Interviewer: The target is a DNA-binding protein from Actinomycetes: MTTTVIARKWHTTAEVAQMLGYGLSKTKMLVLTGEIRSIKDGRNRRILPRWVDEYVERLAREAEEQWSA

The starting design is a 92-residue minibinder: MSERDREFLRLLEEDVYEEVEEFRRSGRKPLSRREERLVREFLEALRSGRGSLRELVRLFLDIQREYARNRGPAARLNAAIDERAARRFLSR

This is the structural model for those sequences.
């Protein structure tokens, strides 16, 4: 695996916002705080699809706890 | 206050504007008087430079908790998400 090819296999923060149905600022906040894992690439962030999946899985567990109350 | 802190606060401010716009889009109930008051308090504190980072984050979370009280399970989940993110941010 090389870094030069990975650019097409990573999501931007804006793409992740669209995937999750969040506002861009909310998604940037989650990335900045580490709630969504990312790698810095200069001024940009790169987010591997599986890190989005990990966030979604955690979110689903939290949502189930909110509903069970 | 660090540049990281300023960036976080800008994102909180932008999030509040995005939320208010979403609530005002067709089909959403308007902000309650208490929601409006809490939003105004947060934005005024940011504009005036009043308060520590921790105090400003608390004001932001007060808004999210008020939404949670008024708007059902999706808002409750959102408040939990925001609280966890804020807690993580403040712990560094």
């Amino acid at each position: 695996m090389t870094t030069t090819v990975i650019a097409r296999k990573w999501h931007t923060t804006a793409e992740v916002a669209q995937m999750l149905g969040y506002g861009l600022s909310k998604t940037k906040m989650l990335v900045l705080t580490g709630e969504i894992r990312s790698i810095k690439d200069g001024r940009n962030r790169r987010i591997l699809p599986r890190w989005v999946d990990e966030y979604v899985e955690r979110l689903a567990r939290e949502a189930e706890e909110q509903w069970s109350a | 206050m660090s540049e990281r802190d300023r960036e976080f606060l800008r994102l909180l401010e932008e999030d509040v504007y995005e939320e208010v716009e979403e609530f005002r889009r067709s089909g959403r109930k308007p902000l309650s008087r208490r929601e409006e008051r809490l939003v105004r308090e947060f934005l005024e504190a940011l504009r005036s430079g009043r308060g520590s980072l921790r105090e400003l984050v608390r004001l932001f979370l007060d808004i999210q908790r008020e939404y949670a009280r008024n708007r059902g399970p999706a808002a409750r989940l959102n408040a939990a998400i925001d609280e966890r993110a804020a807690r993580r941010f403040l712990s560094r």

Where do they meet?

Designer: Binder helices 1 and 4 cover a mostly helical site. The target offers a largely nonpolar patch at M29, L32 and T33, bordered by S25, K26, E35 and E62. All structures and binding outcomes here are computational estimates, and none has been measured.

Interviewer: Is the binder variant with L77→E and A85→I better, worse or the same?

Designer: About the same in predicted binding, so the start remains the parent, our best design so far. I85 reaches target M29 and L30 instead of T33, while E77 gives up leucine's packing against target L59, E62 and A63. Gain and loss may cancel.

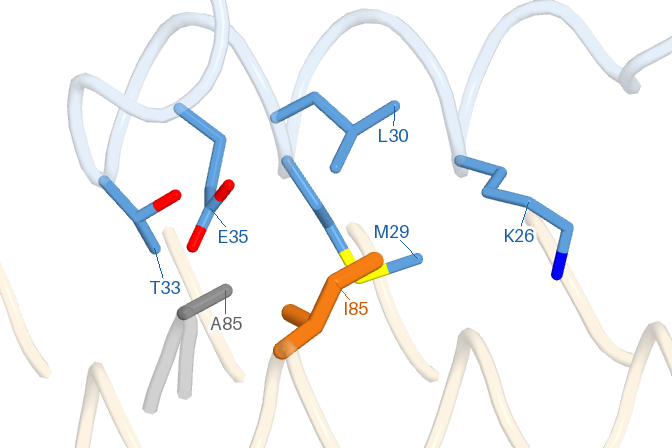
A85→I near target M29, L30 and T33, with the old side chain gray, the new orange and target residues blue. Dashes in these pictures mark polar contacts in a single prediction; a bond that most other predictions lack is treated as absent in the text.

Interviewer: Can A85→M with R88→T be regarded as beneficial?

Designer: No, it is predicted to be inconsequential, and the parent stays. Methionine spreads across target M29, L30, T33 and E35. Threonine touches target T33 and hydrogen-bonds to E35, but loses arginine's salt bridge there and its bond to the G34 backbone, perhaps offsetting the added packing.

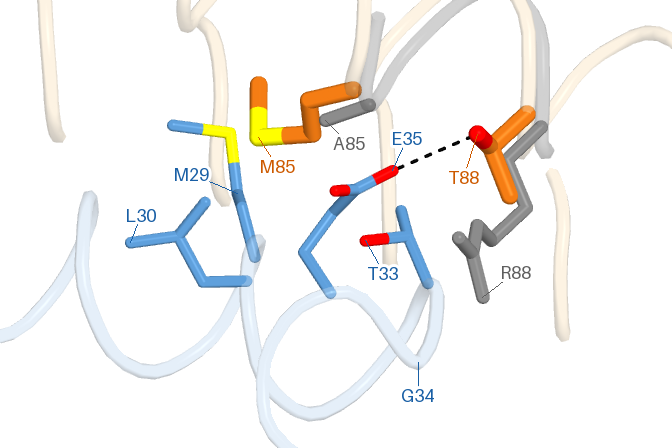
A85→M and R88→T beside target M29, L30, T33, G34 and E35.

Interviewer: True or false: with E14→L and I81→L, the binder no longer binds as well.

Designer: True, predicted binding is far worse. In the parent, E14 hydrogen-bonds to target S25 and I81 rests against target L59. Leucine cannot make that hydrogen bond, but the variant has no reliable pose to show which mutation matters.

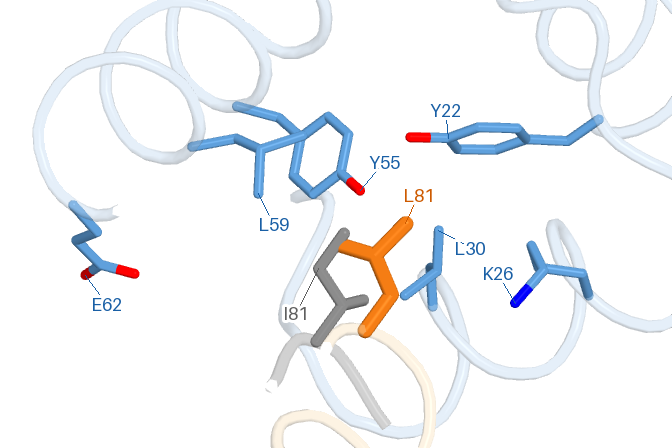
I81→L among target Y22, K26, L30 and L59.

Interviewer: How do R4→L and E14→A alter recognition?

Designer: Predicted recognition improves, and this becomes the parent. Where R4 has no stable contact, L4 lies against target L32, a natural nonpolar pairing. A14 gives up the hydrogen bond to target S25, so that bond seems dispensable, though neither mutation alone can take the credit.

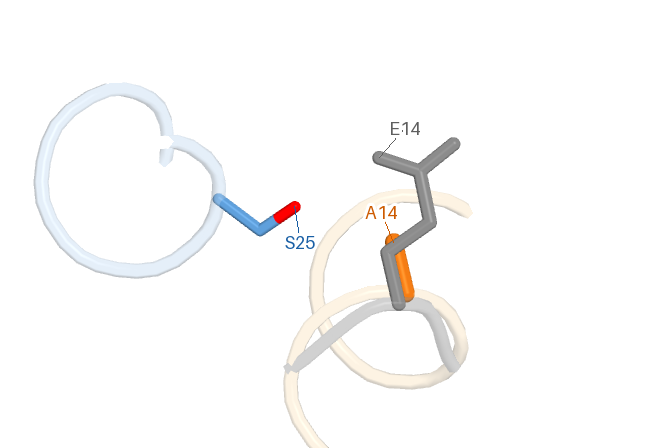
E14→A beside target S25.

Interviewer: Is D82→S with F89→I better than this parent, worse or the same?

Designer: Better, by prediction, and both carry forward. S82 loses the salt bridge to target K26 and only grazes it, while I89 keeps the contact with target T33. Binder D15 now settles against target S25, K26 and M29, although binder N78, I81 and A85 lose contacts. Removing one acid may let another engage the lysine.

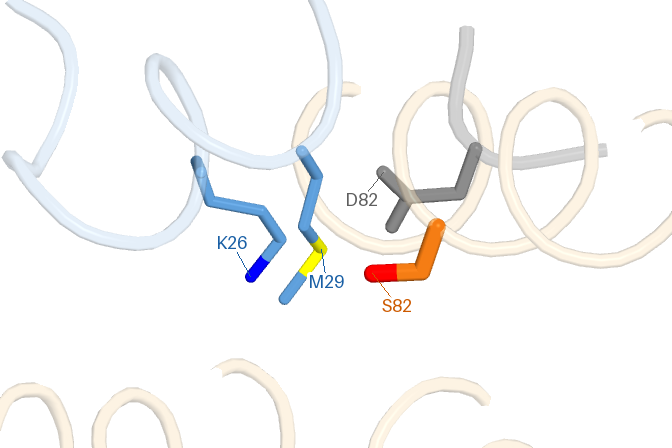
D82→S near target K26 and M29.

Interviewer: Do L11→Q and A14→L benefit engagement?

Designer: No, they are predicted to be highly detrimental, leaving no dependable pose. The parent's L11 lies against target K28, M29 and L32, where polar glutamine may fit poorly. A14 only brushes target S25, and the bulkier leucine could also be responsible.

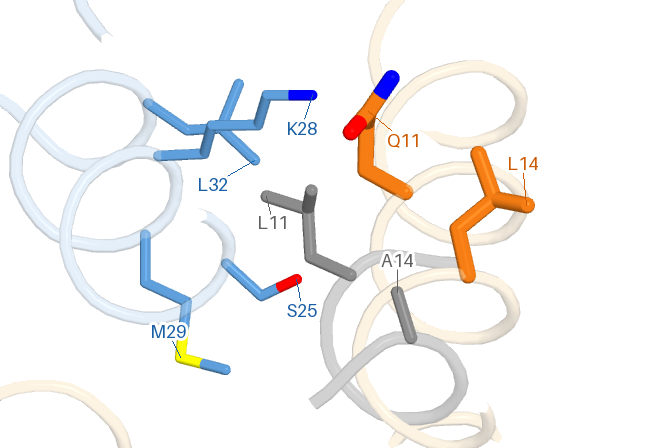
L11→Q and A14→L, laid onto the parent's pose, with target S25, K28, M29 and L32.

Interviewer: True or false: E18→Q with S82→Q weakens binding.

Designer: True, and greatly, in the prediction. Q18 keeps one hydrogen bond to target S25 but loses glutamate's backbone bond and packing there. Q82, like serine, hardly reaches the target. Binder D15 also loses its salt bridge to target K26, suggesting that this polar edge loosens.

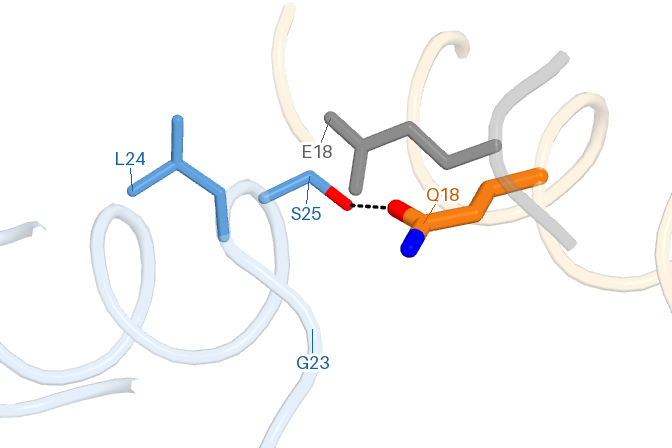
E18→Q beside target G23, L24 and S25.

Interviewer: What do E7→I and I89→N do to recognition?

Designer: Modelled recognition worsens sharply. In the parent, E7 leans on target L32 and I89 on target T33. Asparagine may suit that patch poorly, but the variant cannot be placed with confidence, so the cause stays open.

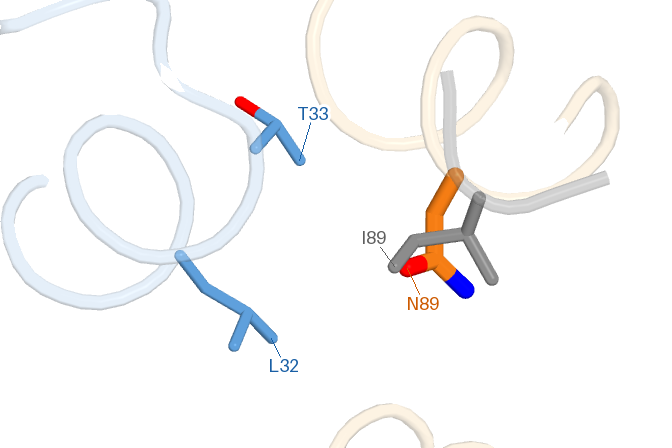
I89→N near target L32 and T33.

Interviewer: Is F8→L with N78→E better, worse or the same?

Designer: Far worse in predicted binding. L8 still touches target L32, and position 78 goes from packing against target K26 to a salt bridge with it. However, binder L11 loses target L32, and binder D15 loses target S25 and M29. The new charge pair apparently cannot make up for the lost packing.

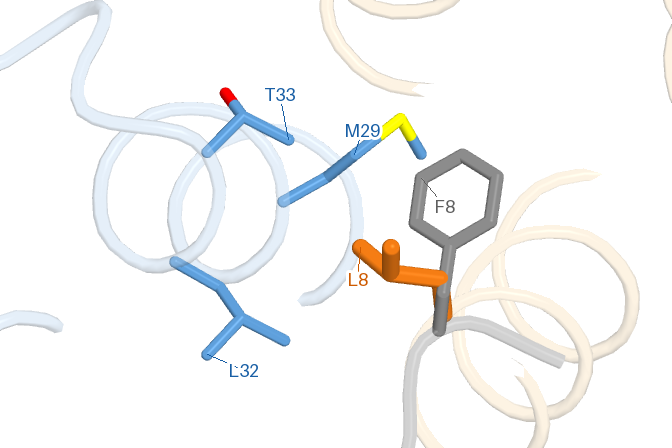
F8→L beside target M29, L32 and T33.

Interviewer: Would you call L77→R with A85→L beneficial?

Designer: Yes, it is predicted to help, and it becomes the parent. Where alanine only skims the surface, L85 packs against target M29, L30 and T33, plausibly filling nonpolar space. R77 keeps leucine's contact with target Y22. Binder R84 gains target L59, while binder L11, N78 and I89 shed some packing. Either mutation could contribute.

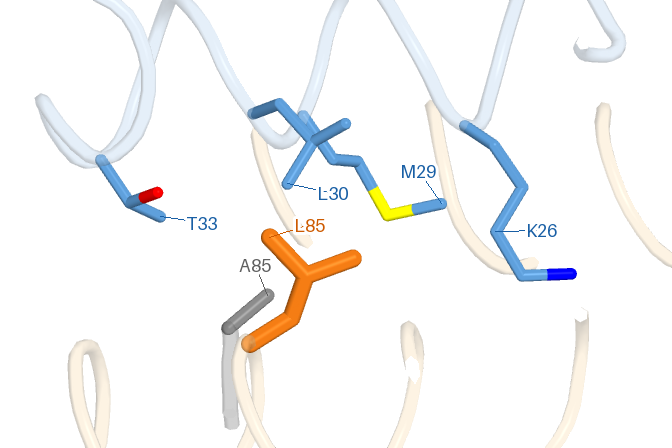
A85→L among target K26, M29, L30 and T33.

Interviewer: True or false: with S82→D and I89→N, the binder falls behind the parent.

Designer: True, it is expected to bind far less well, and no trustworthy pose emerges. S82 and I89 only graze target K26 and T33, respectively, so their contacts don't explain this. Both variants containing I89→N fare badly, but neither isolates it.

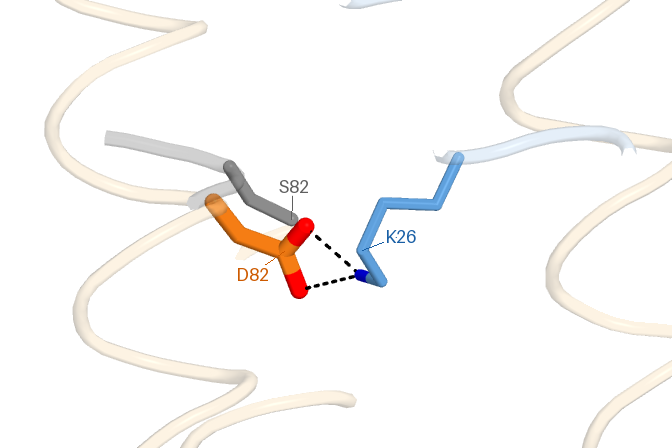
S82→D beside target K26.

Interviewer: How does recognition respond to L4→Y and R77→K?

Designer: Predicted recognition is essentially unchanged, so the parent stays. Tyrosine covers target L32 as leucine does. Lysine preserves the contact with target Y22 and adds a hydrogen bond to the target's G21 backbone, without evident net benefit.

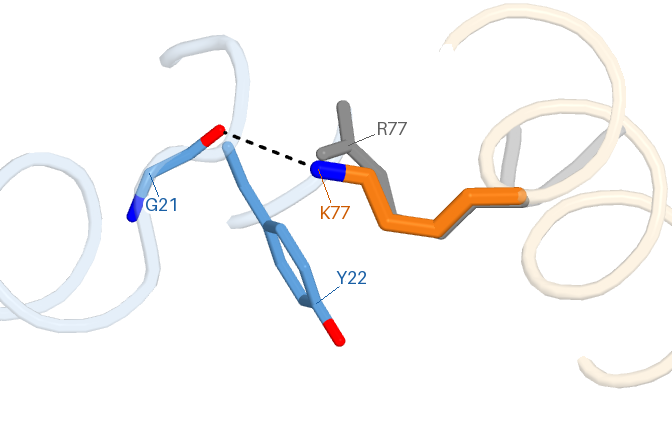
R77→K near target G21 and Y22.

Interviewer: Does I81→R with L85→F come out better, worse or the same?

Designer: Far worse, as computed. I81 contacts target Y22, K26 and L30, whereas arginine keeps only Y22. F85 retains target M29 and L30 but trades T33 for K26, and binder R77 loses target Y22. A positive charge near the lysine, or a bulky ring, may disturb the fit.

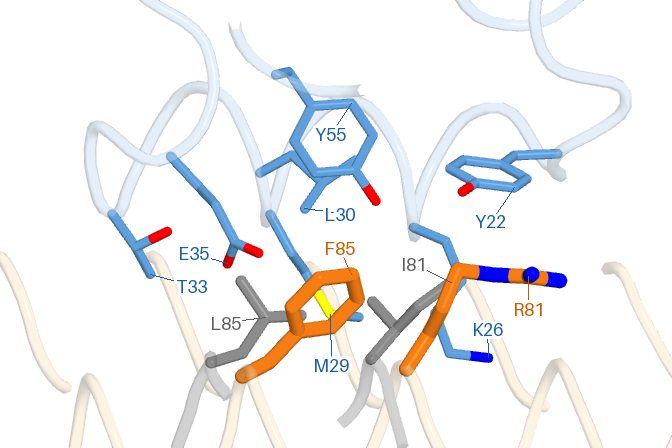
I81→R and L85→F among target Y22, K26, M29, L30 and T33.

Interviewer: Are D15→Q and L85→V beneficial for engagement?

Designer: No, the predicted effect is strongly detrimental. Q15 still touches target M29 but loses the salt bridge to K26, and binder E19 and Q64 lose their bonds to that lysine too. The shorter valine keeps target M29 and L30 but misses T33. Both losses may matter.

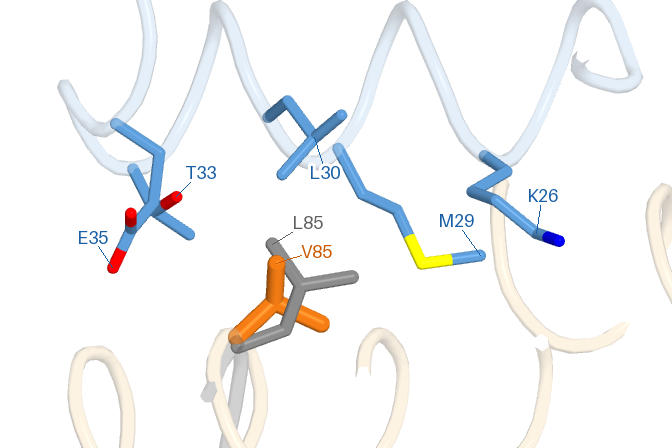
L85→V near target M29, L30 and T33.

Interviewer: True or false: L11→M with D15→Q binds less well than the parent.

Designer: True, far less well by prediction, with no convincing pose. The parent's L11 rests on target K28 and M29, and its D15 pairs with target K26. Losing that charge is a plausible cause, though the more flexible methionine may contribute.

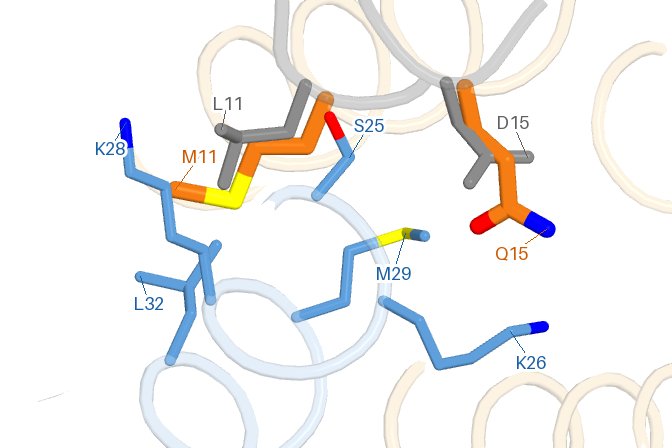
L11→M and D15→Q beside target K26, K28, M29 and L32.

Interviewer: How do D15→H and E18→L change recognition?

Designer: Predicted recognition worsens greatly, and the binder's placement becomes uncertain. In the parent, these acids supply a salt bridge to target K26 and hydrogen bonds to target S25. Mostly neutral histidine and nonpolar leucine are probably poor substitutes.

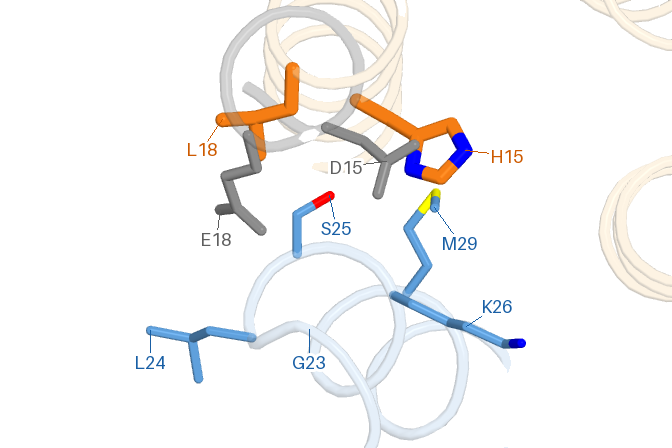
D15→H and E18→L near target S25, K26 and M29.

Interviewer: Which design is best overall?

Designer: The one carrying R4→L, E14→A, L77→R, D82→S, A85→L and F89→I. Its predicted binding is far better than the start's, and its interface is confidently modelled: MSELDREFLRLLEADVYEEVEEFRRSGRKPLSRREERLVREFLEALRSGRGSLRELVRLFLDIQREYARNRGPAARRNAAISERLARRILSR

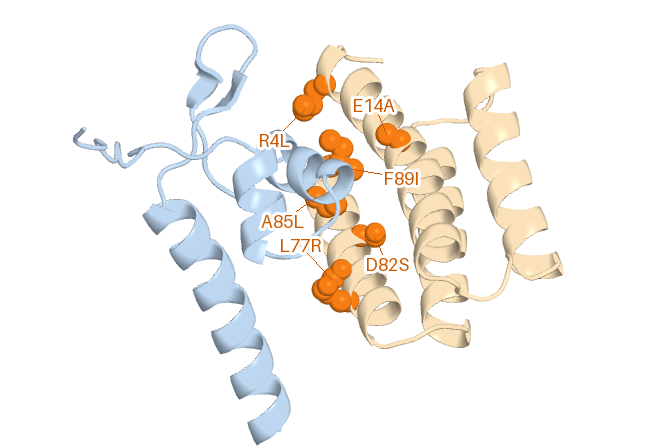
The final complex, with the target pale blue, the binder pale orange and side chains that differ from the start as orange spheres.

Interviewer: What does this target want from a binder?

Designer: The predictions favor a nonpolar center: binder L4, F8, L11 and L12 around target M29 and L32, with binder I81 and L85 meeting over target L30. Leucine at 85 accompanies a gain, isoleucine and methionine accompany ties with alanine, and valine and phenylalanine accompany large drops from leucine.

Around that center, they favor acids at binder 15 and 19 for target K26, and glutamate at 18 for target S25. Binder R84 and R88 form salt bridges with target E35, while arginine or lysine at 77 lies against target Y22.

They disfavor variants that remove the acids at 15 or 18, replace F8, L11 or I81, or introduce leucine at 14 or asparagine at 89. Because the mutations come in pairs, each single-position preference remains an inference.